# Designing a two-helix minibinder against a PhoU domain-containing protein

The target was a PhoU domain-containing protein from a marine sediment metagenome, and the sequence used may represent just one domain of it. The binding site lay mostly on helices, with hydrophobic side chains interspersed among charged and polar ones.

Target sequence: MRKGSSFGGDRAESILYLMLVKEENNMTFSKIAFHELETARDKVNHLFNILISGMENNNLDKLKQCEKIESEIDLMVKEIRISHLKRLQNGECMPLSGVVFADIILHLERTGDLLFGISRNLLNIEQY

The starting binder had 63 residues, forming two helices joined by a loop.

Starting sequence: MRRRRRRRRIRRLRRVLRRLERRMEEVKERARRKEGNIGEAIKELKEAFREFIEALLEMEAAQ

This is the structural model for those sequences.
Amino acid sequence: MRKGSSFGGDRAESILYLMLVKEENNMTFSKIAFHELETARDKVNHLFNILISGMENNNLDKLKQCEKIESEIDLMVKEIRISHLKRLQNGECMPLSGVVFADIILHLERTGDLLFGISRNLLNIEQY
Amino acid sequence: MRRRRRRRRIRRLRRVLRRLERRMEEVKERARRKEGNIGEAIKELKEAFREFIEALLEMEAAQ
Repeated sequence: MRKGSSFGGDRAESILYLMLVKEENNMTFSKIAFHELETARDKVNHLFNILISGMENNNLDKLKQCEKIESEIDLMVKEIRISHLKRLQNGECMPLSGVVFADIILHLERTGDLLFGISRNLLNIEQY
Repeated sequence: MRRRRRRRRIRRLRRVLRRLERRMEEVKERARRKEGNIGEAIKELKEAFREFIEALLEMEAAQ
């Protein structure tokens, strides 16, 4: 019980308390995080659409474009992570929301990498 | 209640992401193996990606 209350049992209460404190504070940084997420989502969606068009139409130029778009996603994600870290350091976002945000950004980056990987495999087939 | 809905959305997003990753890996592997008819795999990838975008939009909408 005491070990659980110190590290296991009390963790759920601590998270709830932090969420309640954040609800009492201005949530201005969630708006910035929202725009960052929207921008990253839109870029990944763009990569997806270019890839699918390239695949369905056998369009080598579109398949080649995937590299540049993935590169732009990579840069965008790095900038988002820096901005997110600054918000966490300055106490400007809730820890729980910050973990979820970082997880979403990680998966957007991973999705872009995998979509790019499809384009590479298709271009290598073309170069055979 | 709102925390319960948020946790449900997070679980849905993670499940949808796993499915999307599997579909992407499948298409990637079929392309590597030079399979000529991957149209059905592309269709499944498009469906998984649509679900992923929808799950993200639900997470963002908070309302």

All structures and changes in binding described here came from computation, and none was checked by experiment. Each variant was made from, and compared with, the best design so far, called the template. Substitutions always refer to the binder.

## Helix contacts near target Arg41 and Asn121

The first substitution, Leu56Ile, was predicted to be very damaging. Leu56, on the second helix, had rested against target Arg41, whereas isoleucine touched target Ile104 and Leu108 instead. Binder Leu13 also lost its hold on target Ile104, although some contacts formed further along the first helix. Isoleucine branches close to the backbone, which may have made it an awkward fit here.

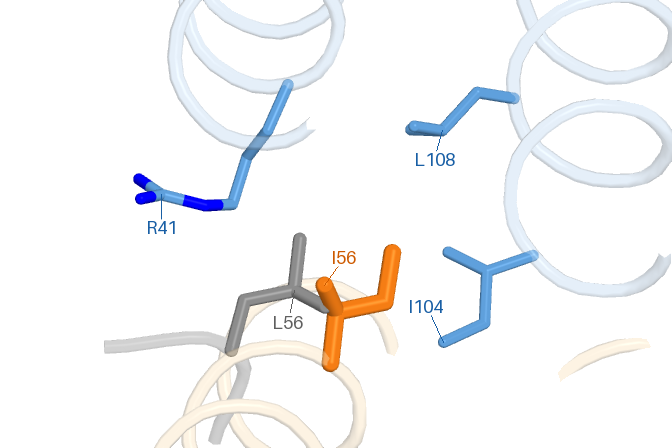
Leu56Ile beside target Arg41, Ile104 and Leu108, with the old side chain in gray, the new one in orange and target residues in blue. Throughout, dashed lines are the polar contacts of just the one model drawn; some don't hold up in repeat predictions, and the text doesn't count them.

Ala31Ser also had a strongly negative predicted effect. Alanine had sat against target Asn121 and Leu122; serine kept the leucine contact and hydrogen-bonded to the asparagine. A new hydrogen bond need not be a net gain, since a hydroxyl must shed water to enter an interface, and serine favors helices less than alanine does.

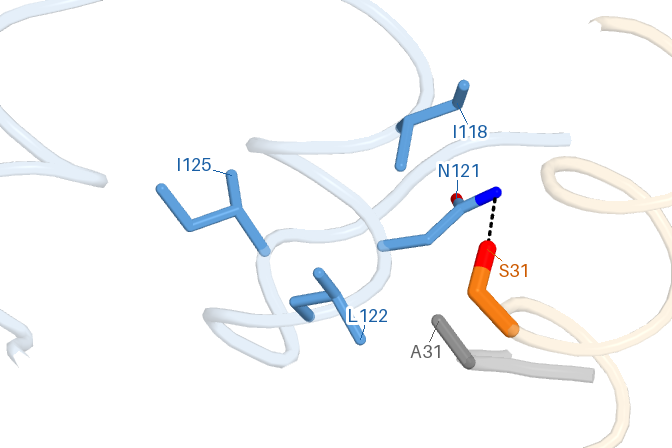
Ala31Ser with target Ile118, Asn121, Leu122 and Ile125.

The Ile53Tyr variant was predicted to bind much more weakly. Tyrosine retained isoleucine's contact with target Arg41 and reached target Asn45, while binder Gln63 gained a hydrogen bond to the backbone of target Phe29. However, binder Glu60 now lay near the like-charged target Glu38. That repulsion, or the bulk of the ring, may have outweighed the gains.

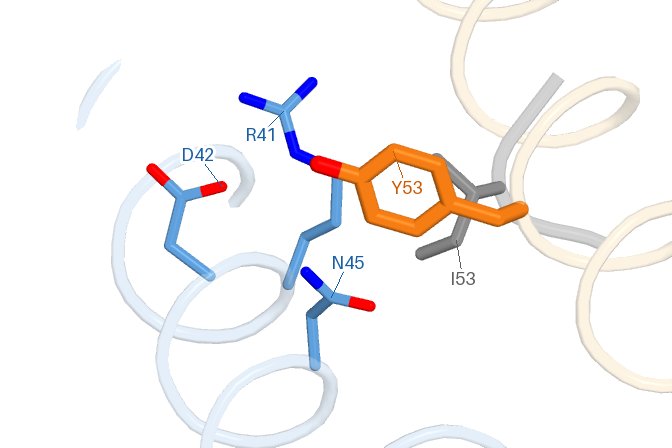
Ile53Tyr with target Arg41, Asp42 and Asn45.

## The surface around target Asp103

Together, Ile10His and Leu13Phe were predicted to be advantageous, and this variant became the template. Ile10 had made no consistent contact, but histidine hydrogen-bonded to target Asp103. Phe13 gave up leucine's contact with target Ile104 and only grazed Asp103 and His107. Elsewhere, binder Arg14 hydrogen-bonded to target His107, binder Leu56 added target Ile104 and Leu108, and binder Glu60 left target Phe34. Pairing histidine with a carboxylate was a plausible source of the gain, but neither substitution was tested alone.

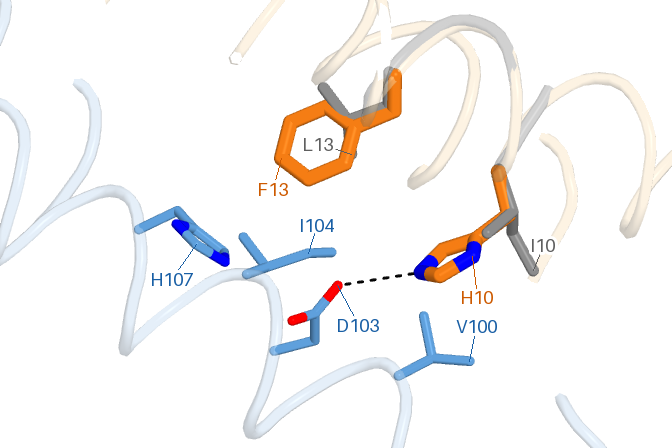
Ile10His and Leu13Phe with target Val100, Asp103, Ile104 and His107.

Combining Phe13Asn with Glu60Arg was predicted to weaken binding greatly. Glu60 had touched target Leu37 and formed a salt bridge with target Arg41; arginine instead met target Phe34 and paired with Glu38. The binder shifted, bringing Asn13 against target Leu16, and binder His10 and Arg14 both lost their bonds to target Asp103. The new salt bridge apparently did not compensate, though either substitution could have caused the shift.

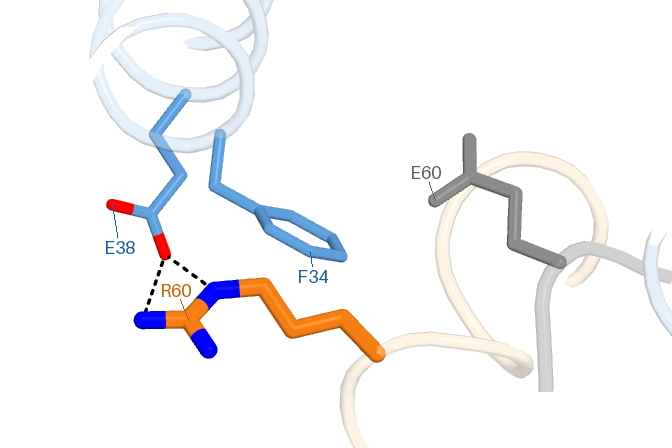
Glu60Arg near target Phe34 and Glu38, with the old binder laid onto the new pose.

## The ends of the first helix

Arg32Phe was predicted to be tolerated, with no clear gain, so the template was kept. Both side chains merely brushed target Asn121, which suggested that little binding depended on this position.

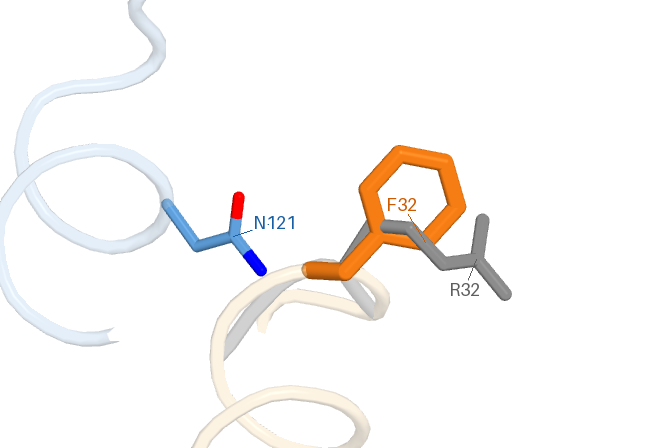
Arg32Phe beside target Asn121.

At the other end of the helix, the predicted effect of Arg3Gln was neutral. Arginine had only skimmed target Glu24, and glutamine came just as lightly against target Leu20. Removing the positive charge seemed to cost little.

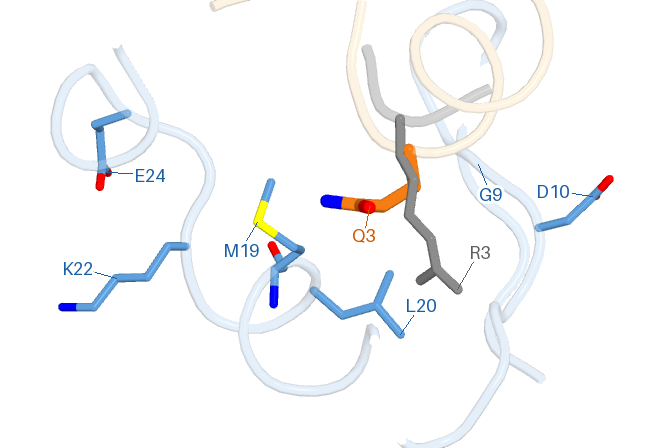
Arg3Gln with target Gly9, Asp10, Met19, Leu20, Lys22 and Glu24.

Lys34Tyr, in the connecting loop, was predicted to be damaging, and the template stayed. Lysine had made a marginal contact with target Asn124, and tyrosine found no stable partner. So small a contact change did not readily explain the result.

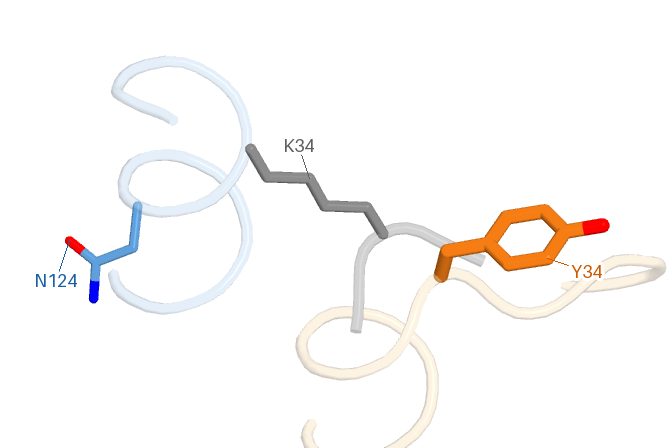
Lys34Tyr near target Asn124.

With Lys28Tyr, the binder was predicted to bind more weakly. Tyrosine preserved lysine's contacts with target Gly117 and Ile118 and the backbone hydrogen bond involving target Asn121, and it also leaned on that asparagine. Yet the binder moved, and its His10 lost the hydrogen bond to target Asp103. Accommodating a rigid ring may have disturbed the distant end of the interface.

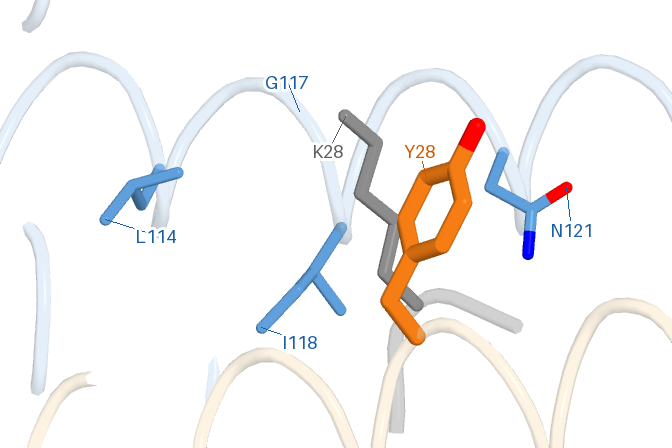
Lys28Tyr with target Leu114, Gly117, Ile118 and Asn121.

## The second helix and its neighbors

Met59Leu had a positive predicted effect and was carried forward into a new template. Methionine had touched target Ile104, while leucine engaged both Val100 and Ile104. Binder Phe13 also settled onto target Ile104, although binder Arg14 lost its hydrogen bond to target His107. The compact, less flexible leucine probably fitted this aliphatic patch more snugly.

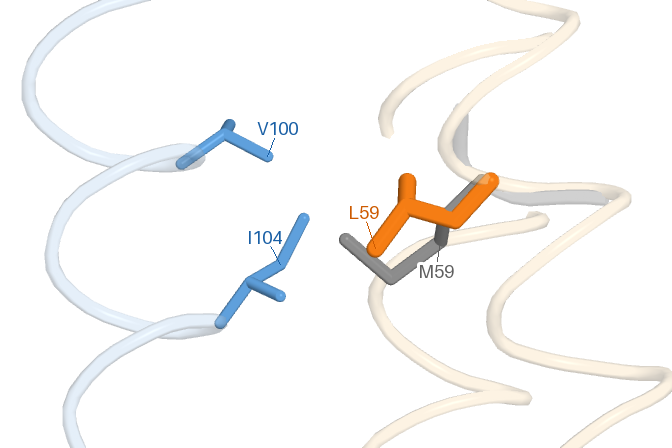
Met59Leu against target Val100 and Ile104.

The pair Arg3Glu and Lys43Glu was predicted to be tolerated, without improving on the template. Position 3 traded a faint contact with target Glu24 for one with Met27. Lys43 had had no regular partner, and its replacement lay near the like-charged target Glu56. Any repulsion seemed mild, perhaps because water screened it.

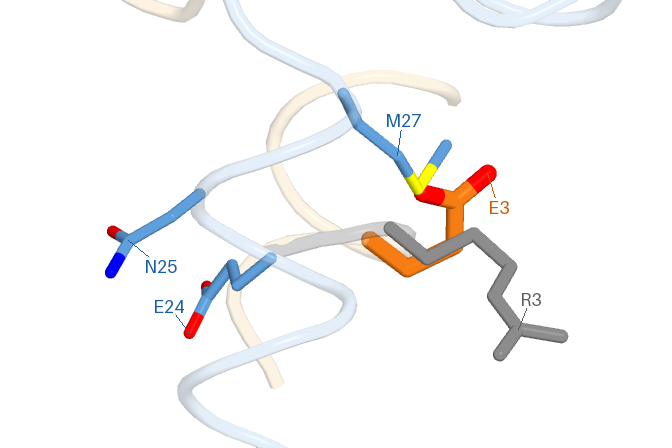
Arg3Glu with target Glu24, Asn25 and Met27.

Ile42Leu was predicted to be severely damaging. Isoleucine had rested on target Met55, and leucine extended to Leu51 and Ile118 as well. But the binder slid, and its first helix found new partners while losing the contacts of Arg6, His10 and Phe13 with target Met27, Asp103 and Ile104, respectively. Side-chain shape at position 42 appeared to help set the placement of the whole binder.

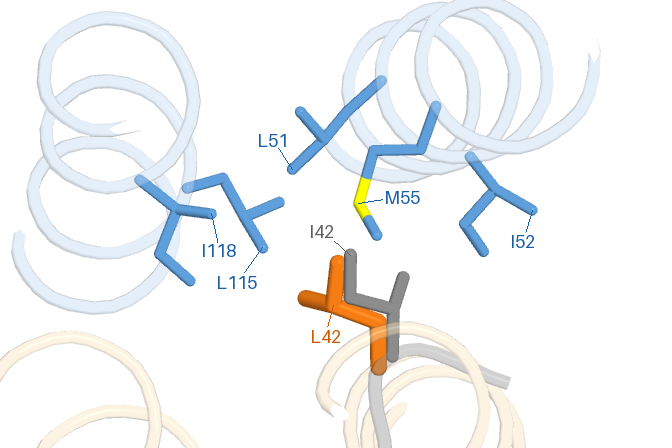
Ile42Leu among target Leu51, Ile52, Met55, Leu115 and Ile118, with the old binder laid onto the new pose.

A variant carrying Glu25Thr and Lys46Leu was predicted to bind far more weakly. It docked differently, with position 25 moving from the fringe of target Leu114 to that of Ser6 and Phe7. Leu46 kept lysine's contacts with target Phe48 and Ile52 but could not form its salt bridge with target Glu56. Lysine offers both a hydrocarbon stem and a charged tip, and losing the tip may have mattered, though the two substitutions were not separated.

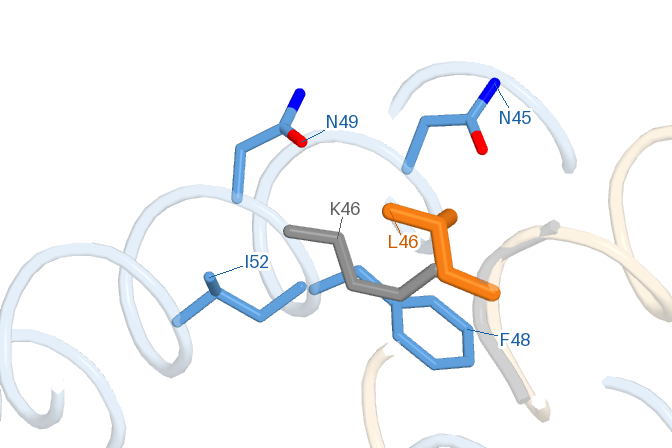
Lys46Leu near target Asn45, Phe48, Asn49 and Ile52, with the old binder laid onto the new pose.

For Leu45Arg with Leu59Phe, the predicted effect was sharply negative. Leu45 had lain against target Phe48, and Leu59 against target Val100 and Ile104, but the variant could not be placed reliably on the target. A charge in one hydrophobic patch or extra bulk in the other could have been responsible.

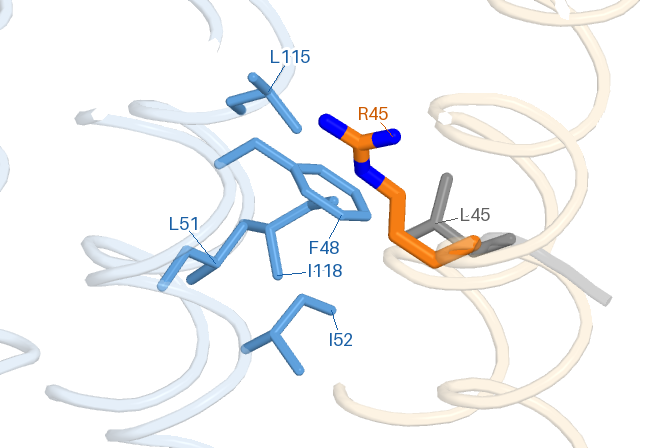
Leu45Arg near target Phe48, Leu51, Ile52, Leu115 and Ile118, with the variant laid onto the earlier design's pose.

## Where the binder's termini met the target

Arg3Glu on its own left predicted binding essentially unchanged and was not retained. The glancing contact with target Glu24 disappeared, as did the contact between binder Phe13 and target Ile104. With arginine, glutamine and glutamate all faring alike, position 3 appeared largely indifferent to charge.

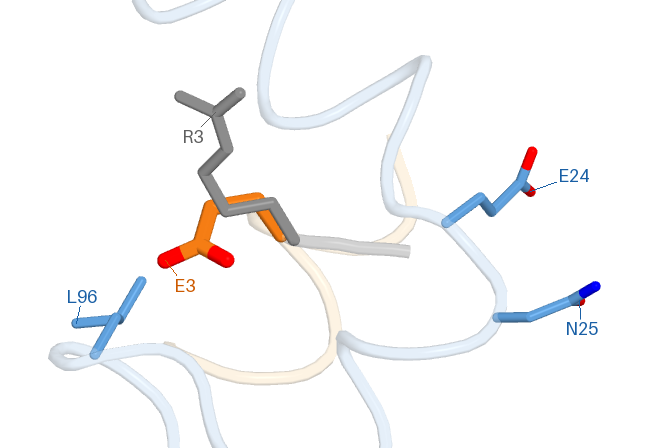
Arg3Glu with target Glu24, Asn25 and Leu96.

Arg6Lys with Leu56Met was predicted to be tolerated, and the template again stood. Lysine touched target Met27 more lightly than arginine had. Methionine kept all of leucine's partners, target Arg41, Ile104 and Leu108, and binder Phe52 gained target Thr111. Unlike the isoleucine tried in the starting design, leucine and methionine have no branch next to the backbone, which may explain why both fitted.

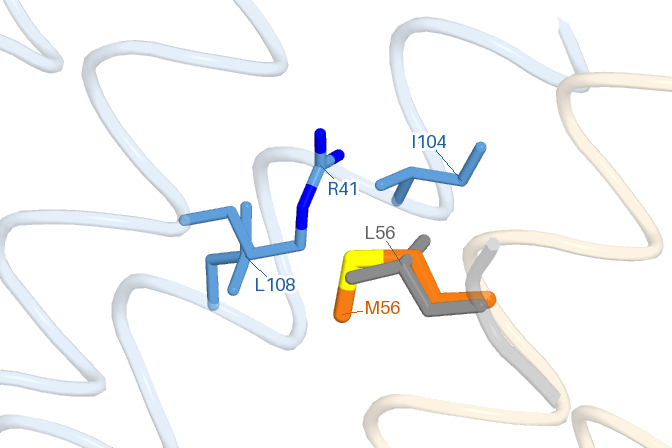
Leu56Met with target Arg41, Ile104 and Leu108.

Weaker binding was predicted for Arg6Thr combined with Leu59Lys. Position 6 left target Met27 and hydrogen-bonded to target Glu24, while Lys59 kept target Ile104 but lost Val100. Binder His10 and Phe13 also let go of target Asp103 and Ile104, respectively. A charged lysine plausibly suited the aliphatic patch poorly, although threonine may have contributed.

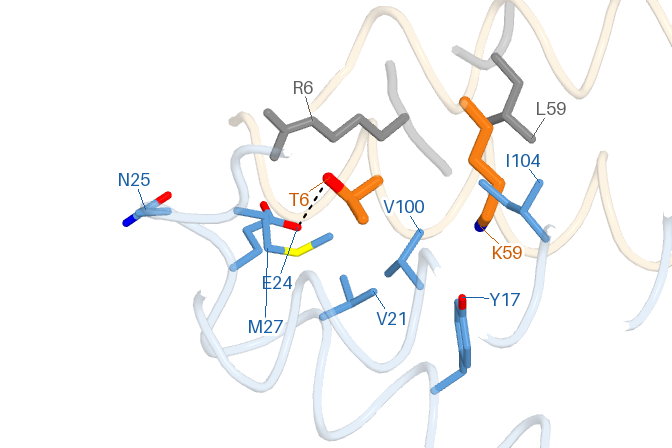
Arg6Thr and Leu59Lys with target Tyr17, Val21, Glu24, Asn25, Met27, Val100 and Ile104.

## The surface around target Met55 and Leu115

The loop substitution Ile38Phe had a neutral predicted effect and was not adopted. Isoleucine had scarcely reached target Met55, whereas phenylalanine lay against both Met55 and Leu122. Binder Ile42 gained target Ile52 and Glu56, while binder Lys46 lost target Ile52. There seemed to be room for a ring here, but the added contact brought no clear benefit.

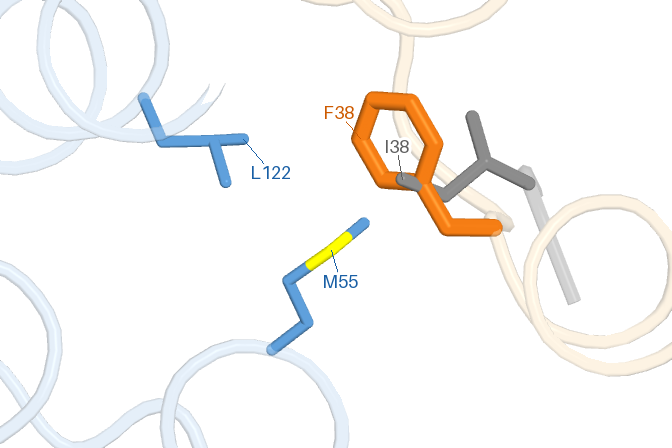
Ile38Phe with target Met55 and Leu122.

Met24Trp was predicted to be highly damaging. Methionine had nestled against target Thr111, Leu114 and Leu115, and with tryptophan no dependable binding arrangement emerged. The large, rigid indole probably could not fit where a slender, flexible chain had.

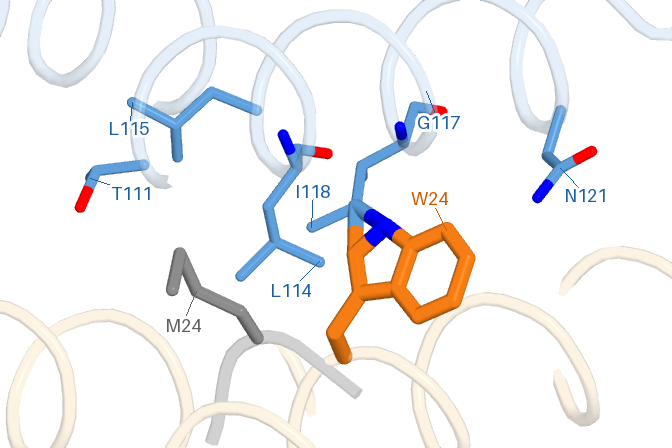
Met24Trp with target Thr111, Leu114, Leu115, Gly117, Ile118 and Asn121.

## What the target favored

The best design overall carried Ile10His, Leu13Phe and Met59Leu. It was predicted to bind more tightly than the starting design, with a confidently modelled interface.

Final sequence: MRRRRRRRRHRRFRRVLRRLERRMEEVKERARRKEGNIGEAIKELKEAFREFIEALLELEAAQ

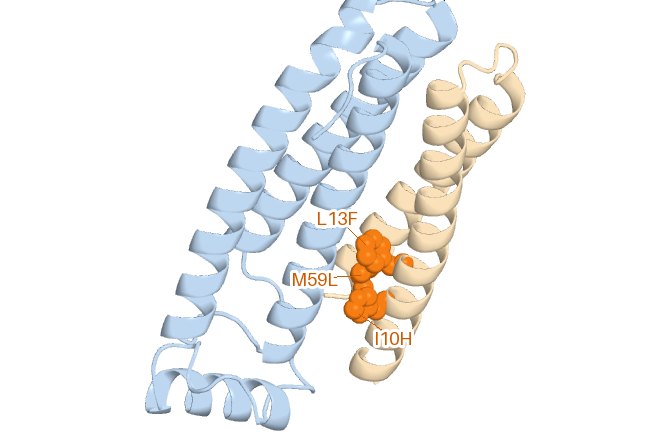
The final complex, with the target in pale blue, the binder in pale orange and side chains that differ from the start as orange spheres.

The predictions favored hydrophobic side chains of well-matched shape along both binder helices: methionine at 24 against target Leu114 and Leu115, alanine at 31 by target Leu122, isoleucine at 42 on target Met55, and isoleucine at 53 by target Arg41. Around target Ile104, they favored leucine or methionine at 56 and leucine at 59, with Phe13 alongside. Binder Leu17, Val27, Leu45, Phe49, Phe52 and Leu57 completed the modelled packing, though none was varied alone.

The favored design also had polar anchors: binder His10 and Arg14 with target Asp103, binder Glu21 with target Arg110, binder Lys46 with target Glu56, and binder Glu60 with target Arg41. Their individual contributions were not isolated. Lysine was preferred to tyrosine at 28 and 34, while binder positions 3, 32 and 38 accepted the changes tried.

The predictions argued against large rings at 24, 28 and 53, a hydroxyl at 31, and swapping leucine and isoleucine at 42 or 56. Less directly, they discouraged placing charges on the hydrophobic patches at 45 and 59 or removing salt bridges. Extra local contacts did not pay when they came with a displaced binder and lost bonds to target Asp103.